Scientist: We start with a 94-residue minibinder against the dynein light chain Tctex-type 5-B-like protein from Schistocerca.

Target: MSTYQLAPRRPFNIELVIKILHEVMETHLSTVKYEPAACPQLCAHITRNVREKVKAMNFDRYKIVVTCSIFQKENQGLHVGLRCLWDPQHDNYVSESYETTQFIALTCVYGIYHD

Starting design: ENLDDIDFDELDADLIIITERTDKNGNKATFVTLLNGNKLTLPVFYKGVKKIESEGKEVPSDDPDEVVQEIIATFTTDAGLTYTSVVLADVDAQ

Backbone model:
């Protein structure tokens, strides 16, 4: 007996991904002092942890891309904007920021639907 | 300005990520990362950035059928601020 599916059984769930982003960012960032030399590893840990948790949700037929950026704050105002240029009819993304007095972190998850 | 010079129709990419930052003095730093099916490209910078250090690699995965790539980049703006960005992506095997 075979089954045929026209749409994904587990579509990209924005609410679940928001919770993952918030949880992971709080866990890794809540006690962190800004150290420029440590930021590459910190971002890498965040992206890997987020990707692992998102993949565990088993969103059907999605490639997952995770980005994490940490921006230094030093006596100057800083505005950070994110723009993504892709096919908005088929792809989804979620972003969350985490701000302290020393830095702004921005983590994004992109779901690229295929087939 | 610099983003206006890019012909996005000529870029053959599945995902284009543009990050733009503006400080109080109006200085902008712009970063573009491309994903094309089976490859992430290193960030391309247009304005406001003095120095870029970046590295790309494949990342181990529990699923042997997955290919995962990581780009880690550190930037220094004209204003002397340092930023870090990491992209971790599922890519097509080939």
């Amino acid at each position: 007996m075979s089954t045929y599916q026209l749409a994904p059984r587990r579509p990209f769930n924005i609410e679940l991904v928001i919770k993952i982003l918030h949880e992971v960012m709080e866990t890794h960032l809540s006690t962190v002092k800004y150290e420029p030399a440590a930021c590459p590893q910190l971002c890498a840990h965040i992206t890997r942890n987020v990707r692992e948790k998102v993949k565990a949700m088993n969103f059907d037929r999605y490639k997952i891309v995770v980005t994490c950026s940490i921006f230094q704050k030093e006596n100057q105002g800083l505005h950070v904007g994110l723009r993504c240029l892709w096919d908005p009819q088929h792809d989804n993304y979620v972003s969350e920021s985490y701000e302290t007095t020393q830095f702004i972190a921005l983590t994004c998850v992109y779901g690229i639907y295929h087939d | 300005e610099n983003l206006d010079d890019i012909d996005f129709d000529e870029l053959d990419a599945d995902l284009i990520i543009i990050t733009e930052r503006t400080d109080k003095n109006g200085n902008k730093a712009t970063f573009v990362t491309l994903l094309n099916g089976n490859k992430l490209t290193l960030p391309v910078f247009y304005k406001g950035v003095k120095k870029i250090e970046s590295e790309g690699k494949e990342v181990p995965s529990d699923d042997p059928d997955e290919v995962v790539q990581e780009i880690i980049a550190t930037f220094t703006t004209d204003a002397g601020l340092t930023y870090t960005s990491v992209v971790l992506a599922d890519v097509d095997a080939q």

How does the binder sit?

Colleague: It pairs its own strands with the target's. Binder strand 1 forms backbone hydrogen bonds along target H79 to L85, while strand 6 follows target I64 to Q72 and rests binder V86 and L88 against a target helix. Binder E66, E70, D90 and D92 face a basic patch made of target R48, R51, K55 and K63. These structures, like every outcome we discuss, are computed predictions with no experimental test behind them.

Scientist: What does the binder mutation D14I do?

Colleague: It is predicted to leave binding about the same. On strand 1, aspartate only grazes target K63 and W86. Isoleucine meets target I112 and forms a backbone hydrogen bond with target L85, but these bring no clear benefit, so the starting design remains the running best.

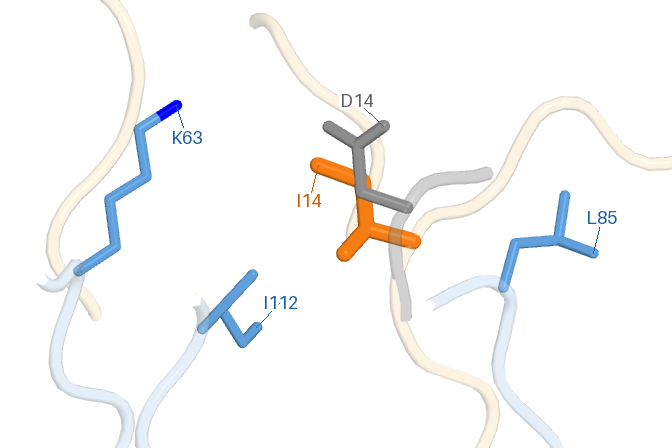
D14I is shown near target K63, L85 and I112, with the old side chain gray, the new one orange and target residues blue. Each close-up shows one of several predicted models, with close polar atoms joined by dashes; the discussion ignores those that don't recur across predictions.

Scientist: And D23L, at the other end of that strand?

Colleague: The modelled interaction is essentially unchanged. Aspartate brushes target Q76 and G77, and leucine finds no lasting partner. A hydrophobic side chain probably offers little without a surface to cover. D23 stays.

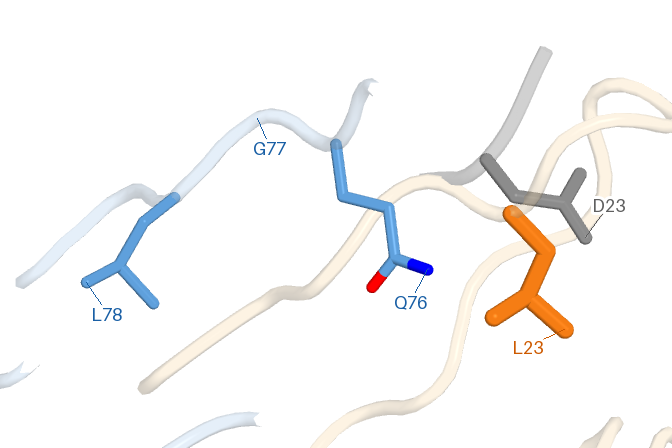
D23L is shown beside target Q76, G77 and L78.

Scientist: What about E20M?

Colleague: It is predicted to be harmless, but isn't adopted. Methionine gives up the salt bridge to target R83, and the backbone hydrogen bond shifts from target G81 to H79. That suggests this salt bridge on strand 1 is dispensable.

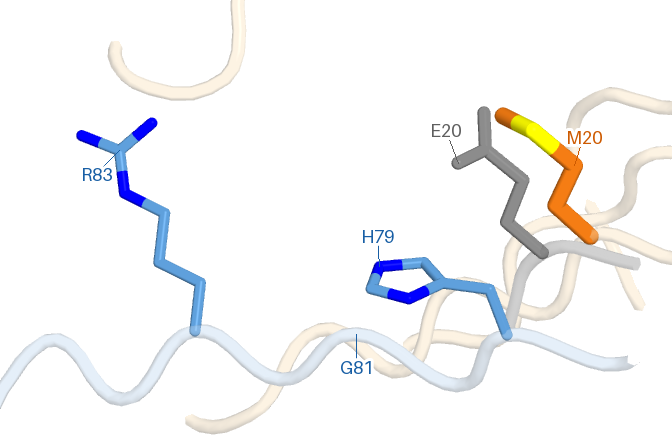
E20M is shown with target H79, G81 and R83.

Scientist: How does D92E fare?

Colleague: Predicted binding hardly moves. In the binder's terminal loop, aspartate forms a salt bridge with target K63, which the longer glutamate only skims. This pairing also seems to matter little, and D92 remains.

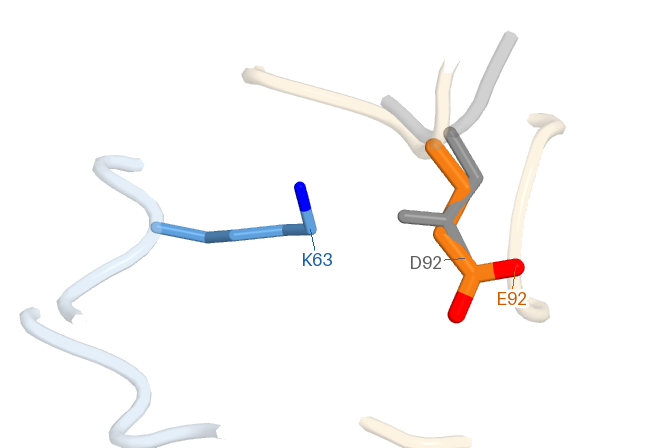
D92E is shown next to target K63.

Scientist: What happens with L88Q on strand 6?

Colleague: The design is predicted to bind about as well, so L88 stays. Glutamine lies against target T47, R48 and R51 as leucine does, and keeps the backbone bond to target V66. Those neighbours mix hydrocarbon with polar groups, which may explain why either residue suits them.

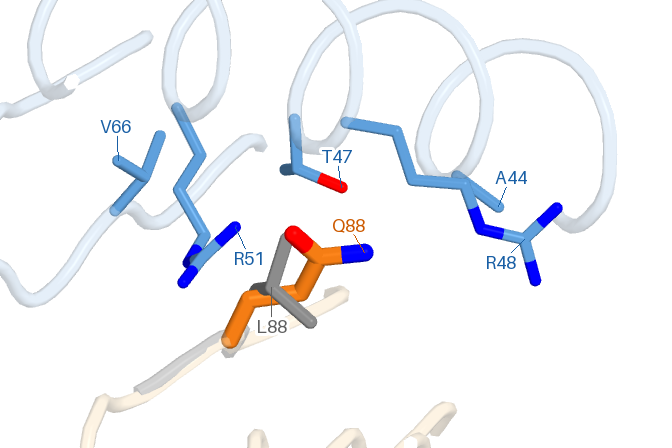
L88Q is shown among target T47, R48, R51 and V66.

Scientist: And R21A, back on strand 1?

Colleague: That is predicted to strengthen binding, and it becomes the running best. Both side chains contact target F71. Elsewhere, binder T82 gains contact with target P36 and loses a hydrogen bond to target Y34. Alanine may fit beside the ring without the cost of confining a long, charged chain, though the contacts don't establish that.

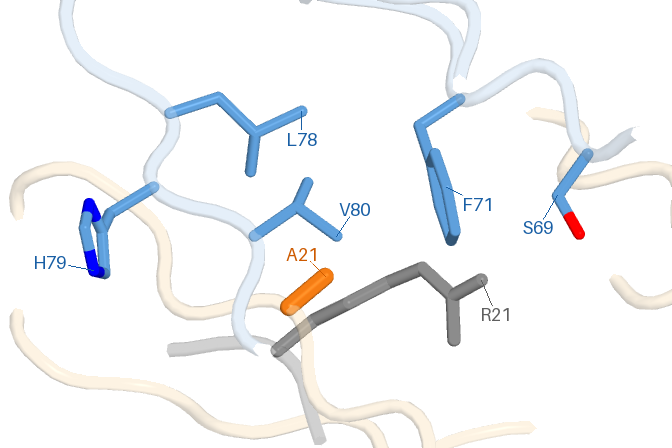
R21A is shown with target S69, F71 and L78 to V80.

Scientist: With A21 in place, what does T19I do?

Colleague: It makes no appreciable difference to predicted binding and is set aside. Threonine touches target F71, while isoleucine also reaches target L82, and binder D23 and K24 gain contacts with target Q76. A nonpolar residue looks suited to that ring and leucine, yet the added contacts bring no evident gain.

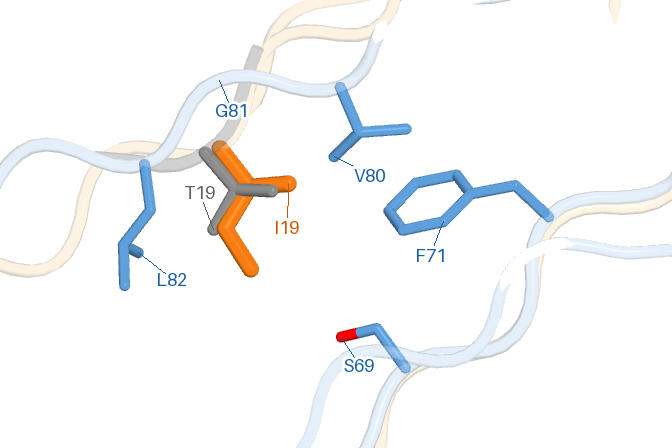
T19I is shown near target F71, V80 and L82.

Scientist: The next step combines L15Q+E20L+V87T. What comes of it?

Colleague: The modelled interaction gets weaker, so none is kept. Binder L15 sits among target V65, W86, Y110 and I112, and glutamine loses V65 and Y110. Binder position 20 retains its backbone bond to target G81, and position 87 still meets target T67. A polar amide in a hydrophobic patch is the likeliest cause, but the mutations aren't tested separately.

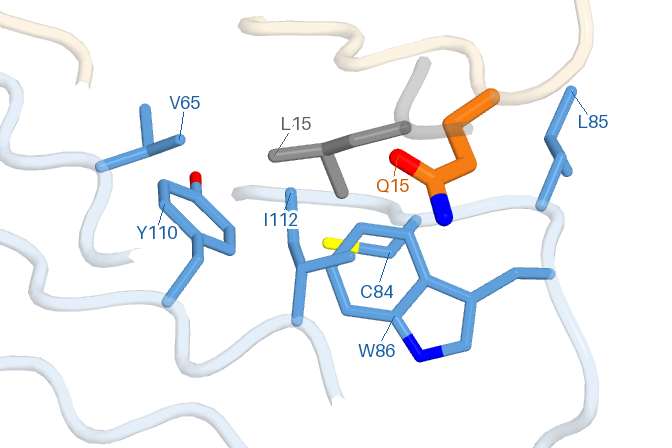
L15Q is shown among target V65, W86, Y110 and I112.

Scientist: What about E70Y on strand 5?

Colleague: It is predicted to be neutral, and E70 stays. A hydrogen bond to target R48 replaces the salt bridge. Nearby, binder E66 loses its salt bridge to target R51 while binder S61 gains a hydrogen bond there, so gains and losses may cancel.

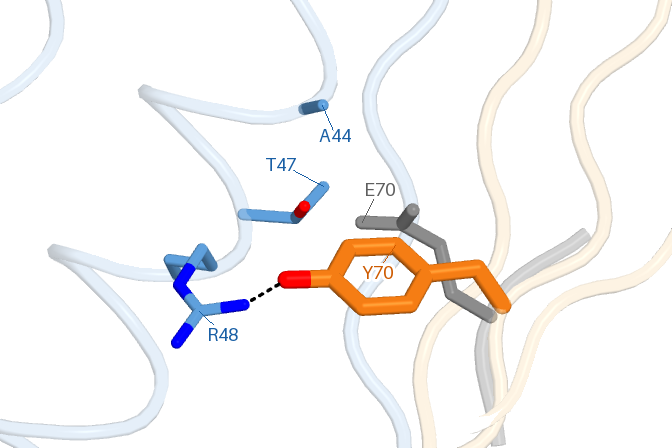
E70Y is shown beside target A44, T47 and R48.

Scientist: And D14E?

Colleague: This mutation is predicted to be helpful, and joins R21A in the running best. Aspartate makes only glancing contact with target L85 and W86 here, whereas glutamate forms a salt bridge with target K63. The extra methylene probably brings the charge within reach. That fits the lack of gain from uncharged isoleucine.

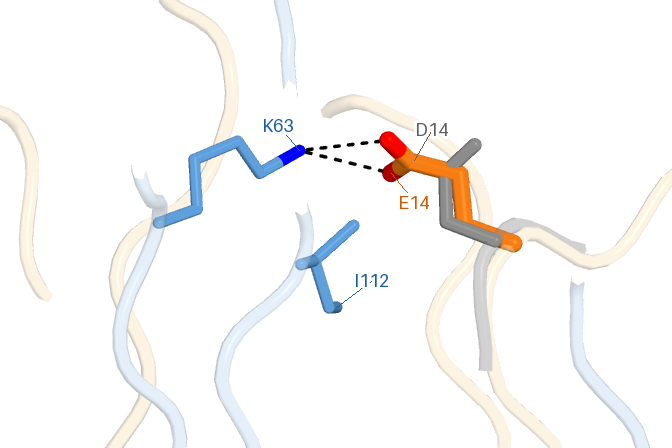
D14E is shown with target K63 and I112.

Scientist: What does T19I do now that E14 is present?

Colleague: It is predicted to weaken binding and is dropped. Threonine already contacts both target F71 and L82 in this design, so isoleucine adds no partner. Binder D23 and K24 again pick up target Q76. The contacts don't explain the decline.

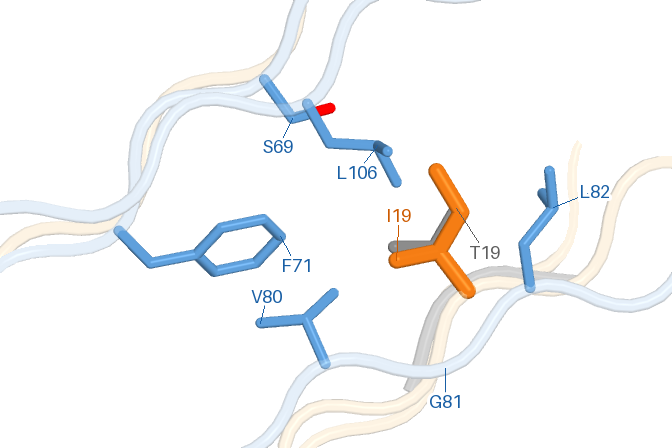
T19I is shown with target F71, L82 and L106.

Scientist: How about E70R?

Colleague: That design is predicted to bind worse, so glutamate stays. Arginine loses the salt bridge to target R48 and scarcely reaches target A44. Since tyrosine is tolerated, the position probably needs a partner for that target arginine, whether charged or hydrogen bonding, and another positive charge serves poorly.

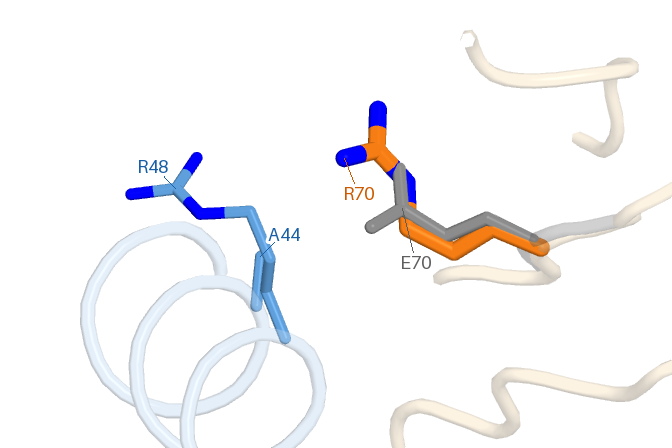
E70R is shown near target A44 and R48.

Scientist: What does the loop mutation E66Q do?

Colleague: Modelled binding holds about level, and the running best is unchanged. Glutamine gives up salt bridges with target R51 and K55 and settles against target K63. The negative charge here appears replaceable.

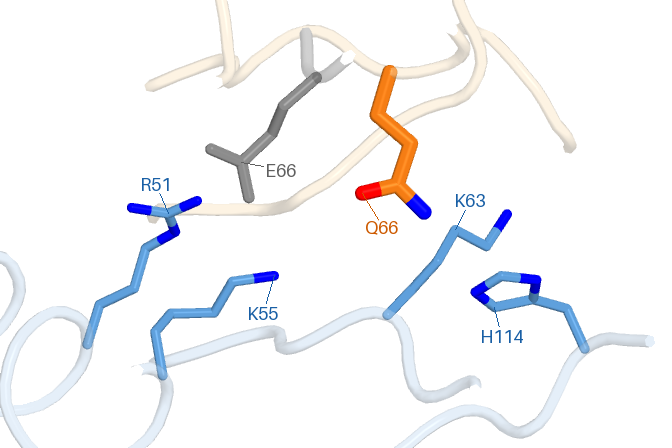
E66Q is shown with target R51, K55 and K63.

Scientist: And E66D at the same position?

Colleague: It is predicted to be harmful and isn't kept. Aspartate still pairs with target R51 and K55, so the contacts offer no explanation. Perhaps the shorter side chain strains the loop to reach them, which would fit the tolerance for glutamine, as long as glutamate but uncharged.

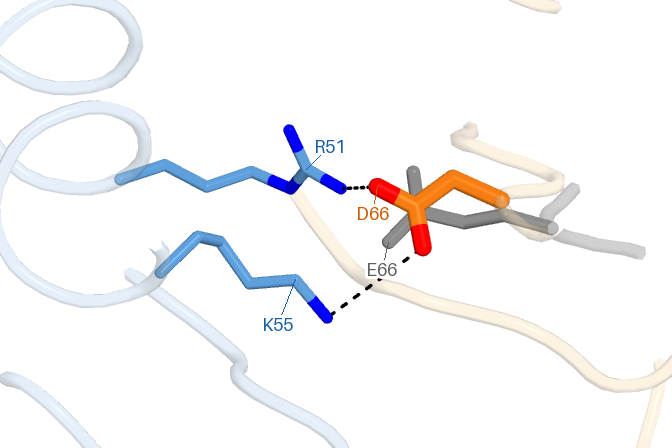
E66D is shown beside target R51 and K55.

Scientist: What happens with A21G+V86M+L88Y?

Colleague: The modelled interaction gets far weaker, and the set is discarded. Glycine loses target F71, methionine trades target T47 for A44, and tyrosine keeps leucine's partners. Binder I16, I18 and E20 also lose their backbone bonds to target L85, R83 and G81, undoing much of strand 1's pairing. Flexible glycine could loosen that strand, or the bulkier strand 6 residues could displace the binder. This step can't separate those possibilities.

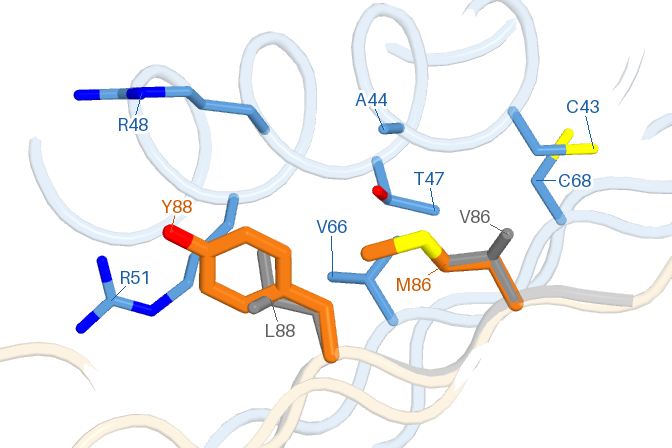
V86M and L88Y are shown against target C43, A44, T47, R48 and R51.

Scientist: What about V87P?

Colleague: It is predicted to be harmless, though valine stays. Valine rests on target T67, while proline has only slight contact with target V66 and T67. Proline often disrupts strands because it lacks an amide hydrogen. It may be tolerated here because the backbone bonds to the target come from its neighbours, binder V86 and L88.

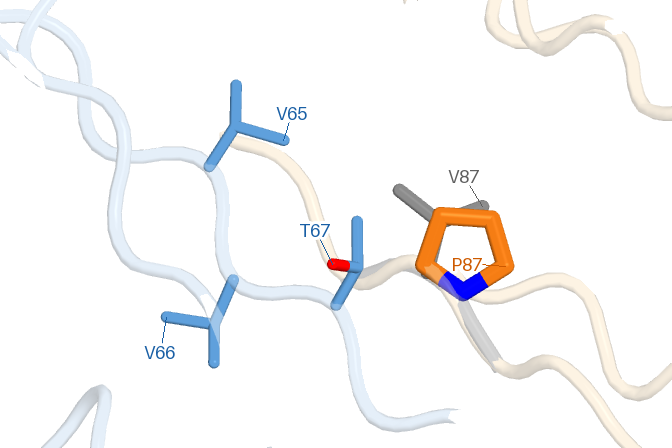
V87P is shown alongside target V65, V66 and T67.

Scientist: And V86I next door?

Colleague: Binding is predicted to weaken, so V86 is retained. Isoleucine keeps target C43, T47 and the backbone bond to C68, and adds target P40 and A44. However, binder I72 loses its own contact with P40. The larger residue may crowd a space that valine already fills.

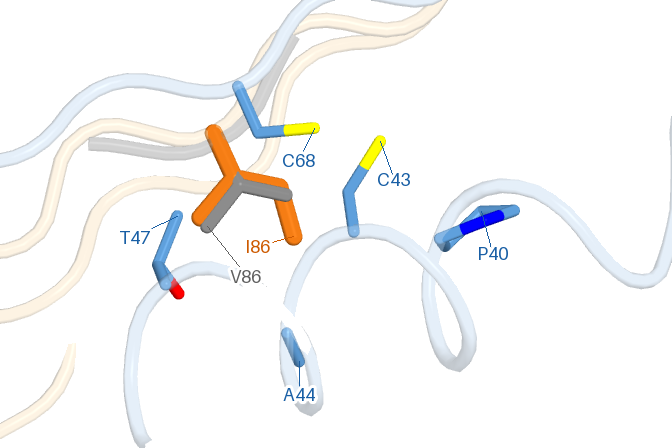
V86I is shown among target P40, C43, A44, T47 and C68.

Scientist: How does T19I+P43N+T82I fare?

Colleague: This design is predicted to bind better and becomes the running best. Binder I19 now reaches target L106 as well as F71 and L82. Position 43, on binder strand 3, has no stable target contact before or after. Binder I82 keeps threonine's contact with target P36 and its backbone bonds to Q72. Binder K57 also no longer sits close to the like charge of target R48. Better hydrophobic burial may contribute, but T19I alone is predicted to be neutral or harmful, so the credit belongs to the combination.

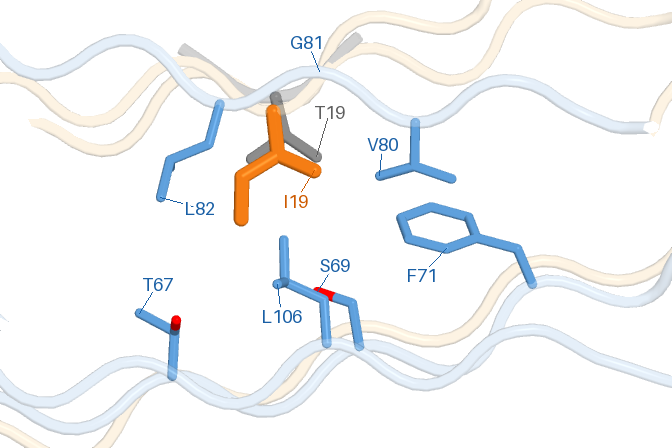
T19I is shown amid target F71, V80, L82 and L106.

Scientist: And I16K+I19L+E66K?

Colleague: Predicted binding stays about the same, and these aren't carried forward. Binder K16 preserves the backbone bond and contact with target L85, while binder L19 loses target L106. Binder K66 forfeits the salt bridges and lies near the like-charged target K55, but binder D63 now pairs with that lysine, possibly compensating.

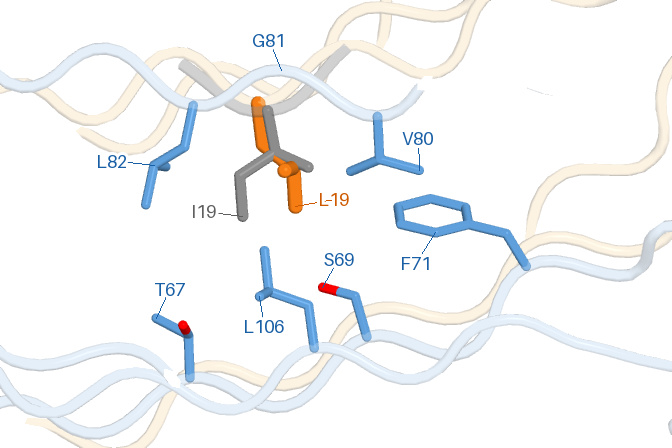
I19L is shown near target F71, L82 and L106.

Scientist: Which design comes out best overall?

Colleague: The one carrying D14E+T19I+R21A+P43N+T82I. It is predicted to bind far better than the start, and its interface is modelled with confidence.

Its sequence: ENLDDIDFDELDAELIIIIEATDKNGNKATFVTLLNGNKLTLNVFYKGVKKIESEGKEVPSDDPDEVVQEIIATFTTDAGLIYTSVVLADVDAQ

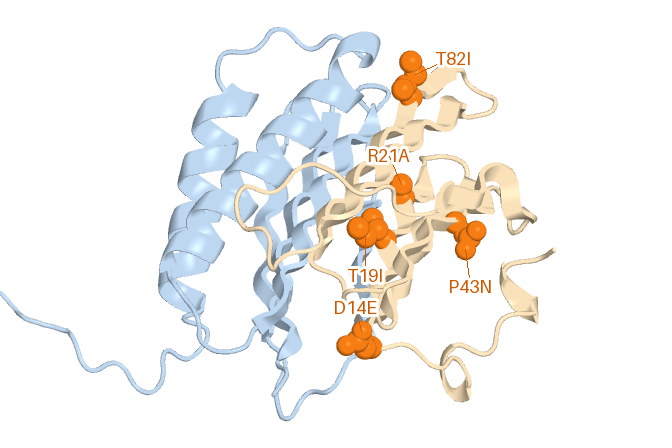
The whole complex is shown with the target pale blue, the binder pale orange and the side chains that differ from the start as orange spheres.

Scientist: So what does this target want from a binder?

Colleague: The predictions favor intact strand pairing, through binder positions 16, 18, 20 and 22 on one side and 82, 84, 86, 88 and 90 on the other. Along those strands, they favor glutamate at 14 to reach target K63, alanine at 21 against target F71, and compact valine at 86 against the target helix. Leucine at 15 probably suits the hydrophobic patch around target V65 and Y110. Isoleucines at 19 and 82 are favored as a set with N43.

Facing the basic patch, binder position 70 does well with a partner for target R48 and poorly with arginine. Position 66 tolerates losing its charge better than being shortened. The predictions argue against enlarging 86 and, less certainly because the mutations come in groups, against a polar residue at 15 or glycine at 21. Extra contacts alone are a poor guide to stronger predicted binding.